User: The target is the pyrin domain of human apoptosis-associated speck-like protein containing a CARD.

Target sequence: MGRARDAILDALENLTAEELKKFKLKLLSVPLREGYGRIPRGALLSMDALDLTDKLVSFYLETYGAELTANVLRDMGLQEMAGQLQAATHQ

Starting nanobody: EVQLVESGGGLVQPGRSLTLSCAASGFTISSYIMGWYRQAPGKQRELVAAITIHATDSADSVKGRFTISRDNAKNSIYLQMNSLRPEDTALYYCAARSPYSSSPDYWGQGTQVTVSS

All structures and binding outcomes here are computed predictions, not measurements.

Numbering each chain sequentially, is mutating the binder's H to W at position 54 and P to L at position 99 an upgrade?

Model: No, it's predicted to be a sideways move. With or without these CDR2 and CDR3 mutations, the nanobody has no reliable placement on the target, so there are no contacts to compare. The starting design stays.

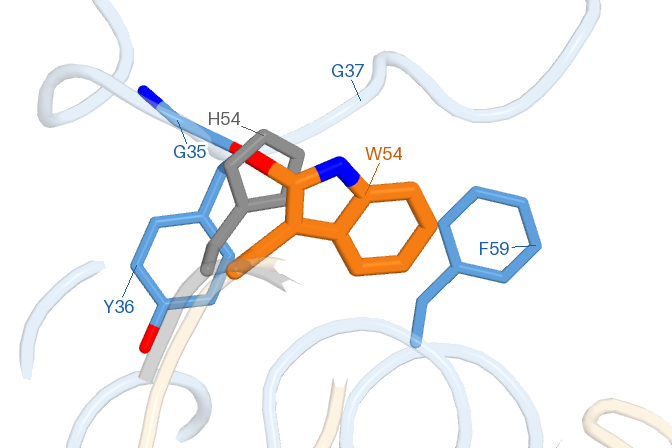
H to W at position 54, with the old binder overlaid on the new pose: old side chain gray, new one orange, and target G35, Y36, G37 and F59 blue. Only one of the repeated predictions is pictured each time, with dashes for its possible hydrogen bonds; some don't hold up in repeat predictions, and the text doesn't count them.

User: Tell me plainly whether S to D at position 102 helps or harms binding.

Model: It helps, in the prediction. The nanobody now settles into a defined pose, with D102 in CDR3 forming a salt bridge to target K55 and resting against target S58 and F59. That charge pair plausibly anchors the loop to this helix. D102 is kept.

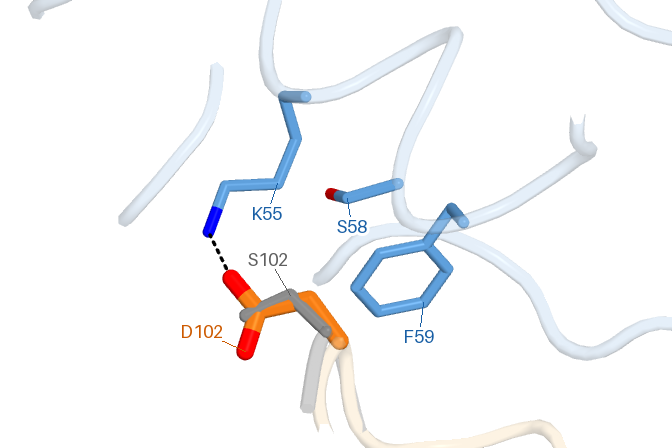
S to D at position 102, with target K55, S58 and F59.

User: Does T to P at position 52, with R to K at position 97, improve or worsen binding?

Model: It worsens predicted binding. Binder T52 lay against target Y36, while R97 in CDR3 touched target F59 and hydrogen-bonded to the target backbone at S58 and F59. The candidate has no dependable pose, and neither mutation can be blamed alone. Both are dropped.

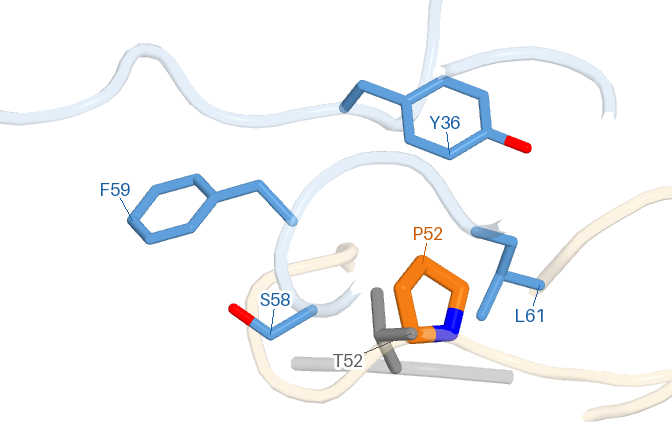
T to P at position 52, with the old binder overlaid on the new pose and target Y36, S58, F59 and L61.

User: Does T to P at position 52, with S to Y at position 58, outperform the best design so far?

Model: No, predicted performance is on par. Proline keeps the contact with target Y36 and adds L61, while binder I53 shifts from target E34 to G35. Binder position 58 makes no lasting contact either way. Neither mutation is kept.

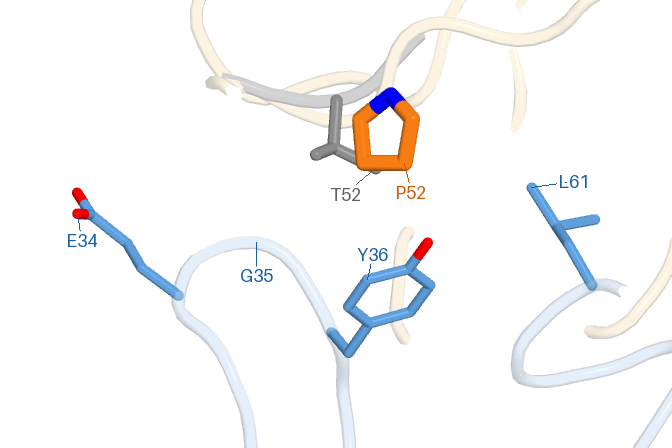
T to P at position 52, with target E34, G35, Y36 and L61.

User: Should I to K at position 53, with A to E at position 55, count as a gain of binding?

Model: Yes, a large predicted gain. Binder I53 simply leaned on target E34, and lysine adds a salt bridge to it. Binder A55 only grazed target R33, whereas glutamate pairs with that charge and also packs against and hydrogen-bonds to target Y36. CDR2 now appears to complement the target loop's adjacent opposite charges, though each mutation's share is unknown. Both carry forward.

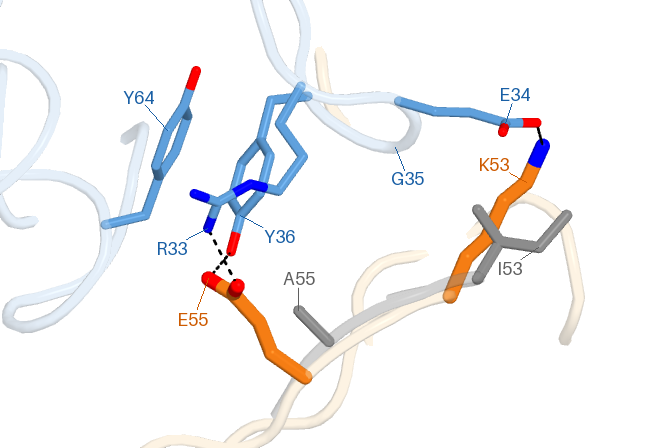
I to K at position 53 and A to E at position 55, with target R33, E34, G35, Y36 and Y64.

User: On this new background, what's the effect of T to P at position 52 and S to Y at position 58?

Model: Negative, as modelled. Proline touches target G35 as well as Y36, and binder Y58 finds no steady partner. However, binder A50 loses target L61, and binder H54 loses its hydrogen bond and packing with target E34. Proline's rigidity may suit this version of CDR2 less well. The pair is discarded.

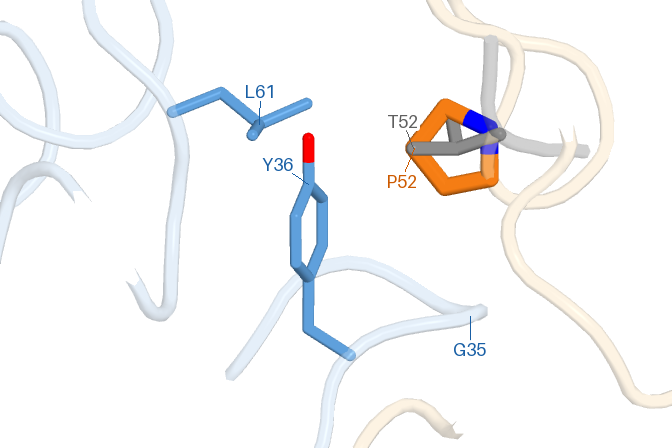
T to P at position 52, with target G35, Y36 and L61.

User: Is S to Y at position 58, with S to E at position 101, an upgrade?

Model: No, predicted binding is about the same. Binder position 58 still has no steady contact, and position 101 in CDR3 only brushes target F59 with either side chain. Target S58 gains a hydrogen bond from binder D102 but loses one between its backbone and binder R97. Neither mutation is adopted.

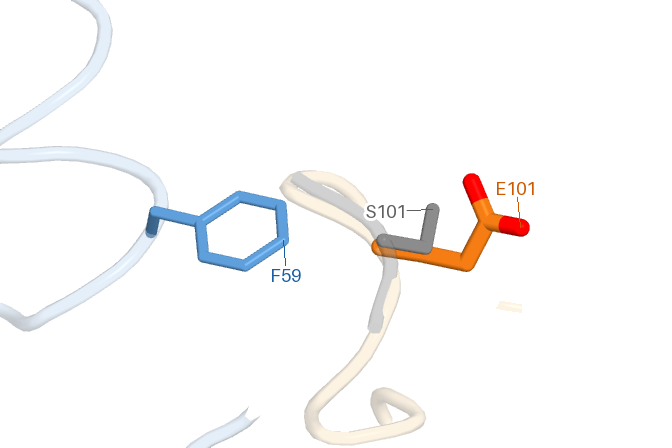
S to E at position 101, with target F59.

User: Does D to I at position 57 help or harm?

Model: It greatly harms predicted binding. D57 in CDR2 sat against target L61 and T63, hydrogen-bonding to the T63 side chain and the backbone of E62 and T63. Isoleucine's side chain cannot make such bonds, which probably explains why no reliable pose remains. D57 stays.

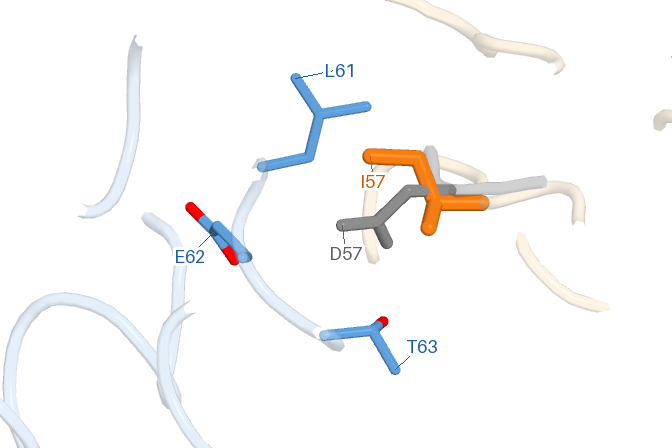
D to I at position 57, with target L61, E62 and T63.

User: Can you tell me whether R to K at position 97, with S to E at position 101, improves or worsens binding?

Model: It improves predicted binding. Lysine keeps the hydrogen bond to the backbone of target S58 but gives up arginine's contacts with F59. Binder E101 hardly reaches target F59, and binder D102 stops packing against target S58. These contacts don't explain the gain, and each mutation has appeared before in a pair that brought none. Together they join the best design so far.

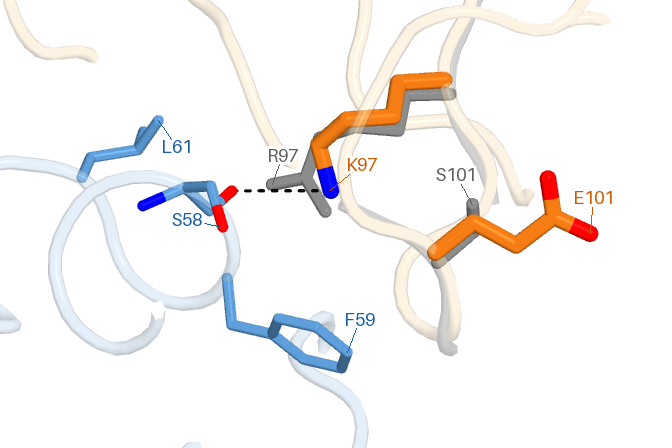
R to K at position 97 and S to E at position 101, with target S58, F59 and L61.

User: Is it correct that D to Y at position 102 outperforms the best design so far?

Model: No, it's predicted to underperform by a wide margin. Tyrosine lies against target K55, S58 and F59, with a backbone hydrogen bond to S58, but the salt bridge to K55 is gone. Elsewhere, contacts appear with target M1 and L61, while binder D60 and P99 lose hydrogen bonds to the target backbone at R3 and G37. Extra packing apparently cannot replace these polar links, so D102 remains.

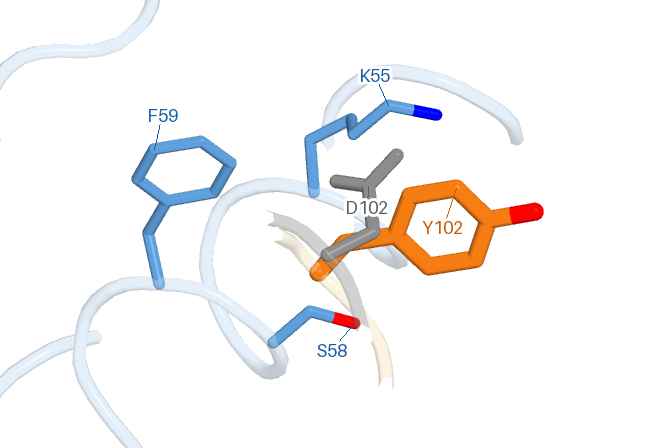
D to Y at position 102, with target K55, S58 and F59.

User: Is D to Y at position 57, with D to T at position 102, a gain-of-binding candidate?

Model: No, a heavy loss is predicted, with no trustworthy pose. Removing both aspartates likely costs the hydrogen bonds around target T63 and the salt bridge to target K55, though their effects can't be separated here. Both mutations are rejected.

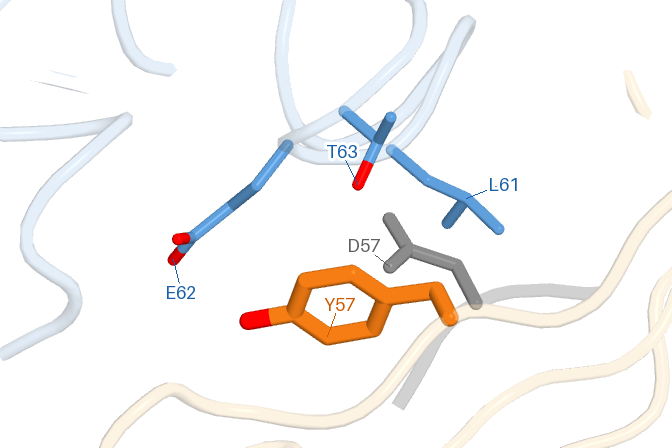
D to Y at position 57, with target L61, E62 and T63.

User: What's the effect of H to N at position 54 with E to S at position 55?

Model: Negative, and strongly so in the prediction. Asparagine preserves histidine's hydrogen bond and packing with target E34, but serine scarcely reaches target R33 and Y36. Binder D57 takes over the salt bridge to R33 and loses its hold on target L61 and the E62 backbone. This suggests that losing E55 is the main cost, although the candidate doesn't isolate it. H54 and E55 stay.

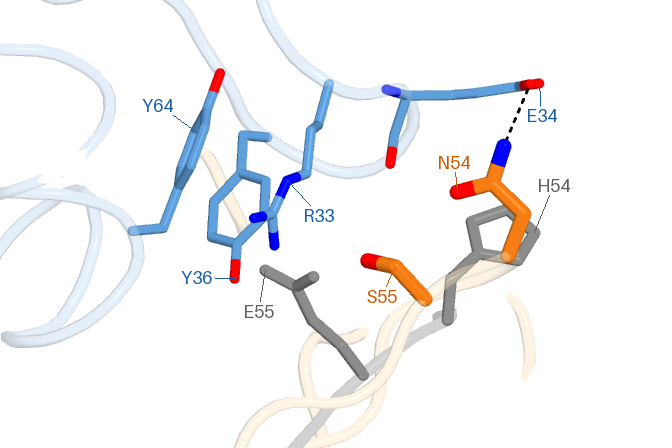
H to N at position 54 and E to S at position 55, with target R33, E34, Y36 and Y64.

User: Is I to V at position 33 an upgrade?

Model: No, it's a large predicted downgrade. Binder I33 in CDR1 rested on target Y36, while valine, one carbon smaller, meets target L61 instead. CDR2 contacts shift too: binder T52 and H54 gain some, but H54 loses its hydrogen bond to target E34, and binder E55 and D57 stop packing against target Y36 and T63, respectively. Isoleucine may keep this whole patch aligned, and it is retained.

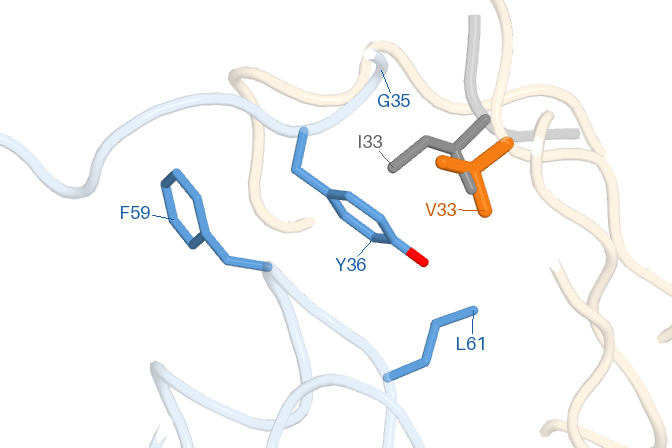
I to V at position 33, with target G35, Y36, F59 and L61.

User: Tell me whether D to K at position 57, with K to Y at position 97, helps or harms.

Model: It severely harms modelled binding, leaving no convincing pose. Binder D57 had bonded to target E62 and T63, and binder K97 to the backbone of target S58. A positive side chain is probably a poor substitute for the hydrogen-bond acceptor at 57, though tyrosine's bulk may also matter. Neither is kept.

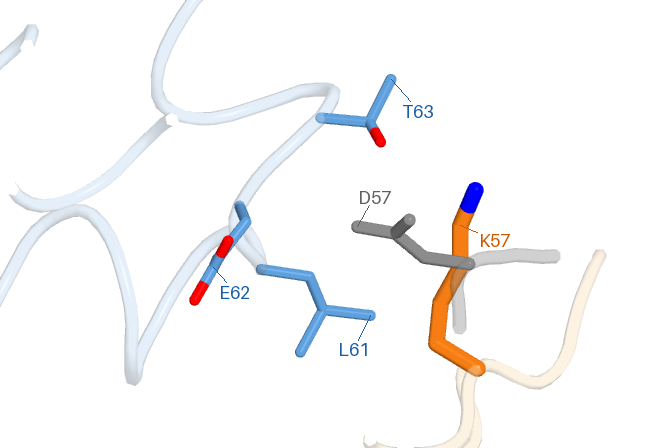
D to K at position 57, with target L61, E62 and T63.

User: Does K to R at both positions 53 and 97 improve or worsen binding?

Model: It's expected to worsen it. Binder R53 keeps the salt bridge to target E34 but no longer packs against it, binder H54 moves its hydrogen bond to that residue's backbone, and binder E55 loses its packing with target Y36. Binder R97 regains target F59, and contacts appear with target G2 and S58, but the CDR2 disturbance may outweigh these. Both lysines stay.

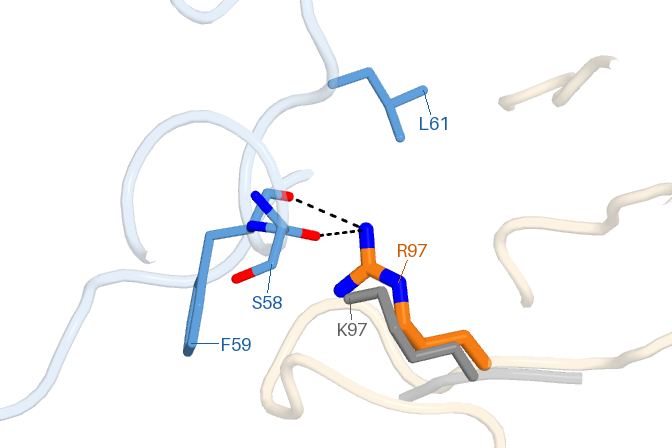
K to R at position 97, with target S58, F59 and L61.

User: Which design is best overall?

Model: The one carrying K53, E55, K97, E101 and D102: EVQLVESGGGLVQPGRSLTLSCAASGFTISSYIMGWYRQAPGKQRELVAAITKHETDSADSVKGRFTISRDNAKNSIYLQMNSLRPEDTALYYCAAKSPYEDSPDYWGQGTQVTVSS

It is predicted to bind far better than the start, with moderate confidence in its interface.

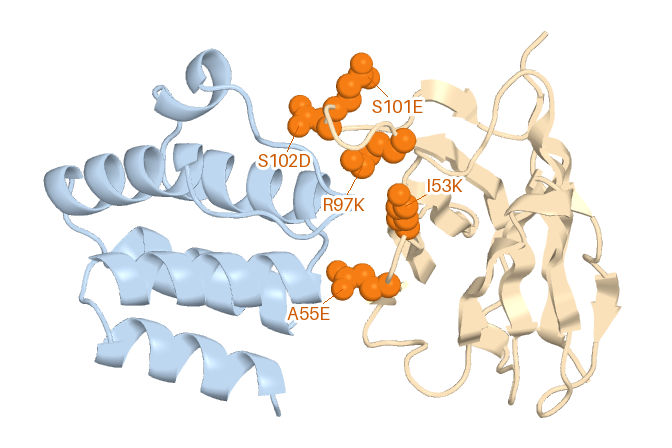
The whole final complex, with the target pale blue, the binder pale orange and side chains that differ from the start as orange spheres.

User: What does this target want from a binder?

Model: The predictions favor matched charges around a closely fitted target Y36. In CDR2, that means lysine at 53 for target E34, supported by binder H54, and glutamate at 55 for target R33 and Y36. Aspartate at 57 supplies hydrogen bonds to target E62 and T63, while binder I33, T52 and P99 surround Y36. In CDR3, they favor aspartate at 102 facing target K55, plus K97 and E101 as a pair, for reasons that remain unclear.

They argue against replacing either aspartate, trimming I33 to valine, or introducing N54 with S55 or R53 with R97. Candidates with proline at 52 or tyrosine at 58 bring no predicted benefit, and extra packing looks a poor trade for an established salt bridge.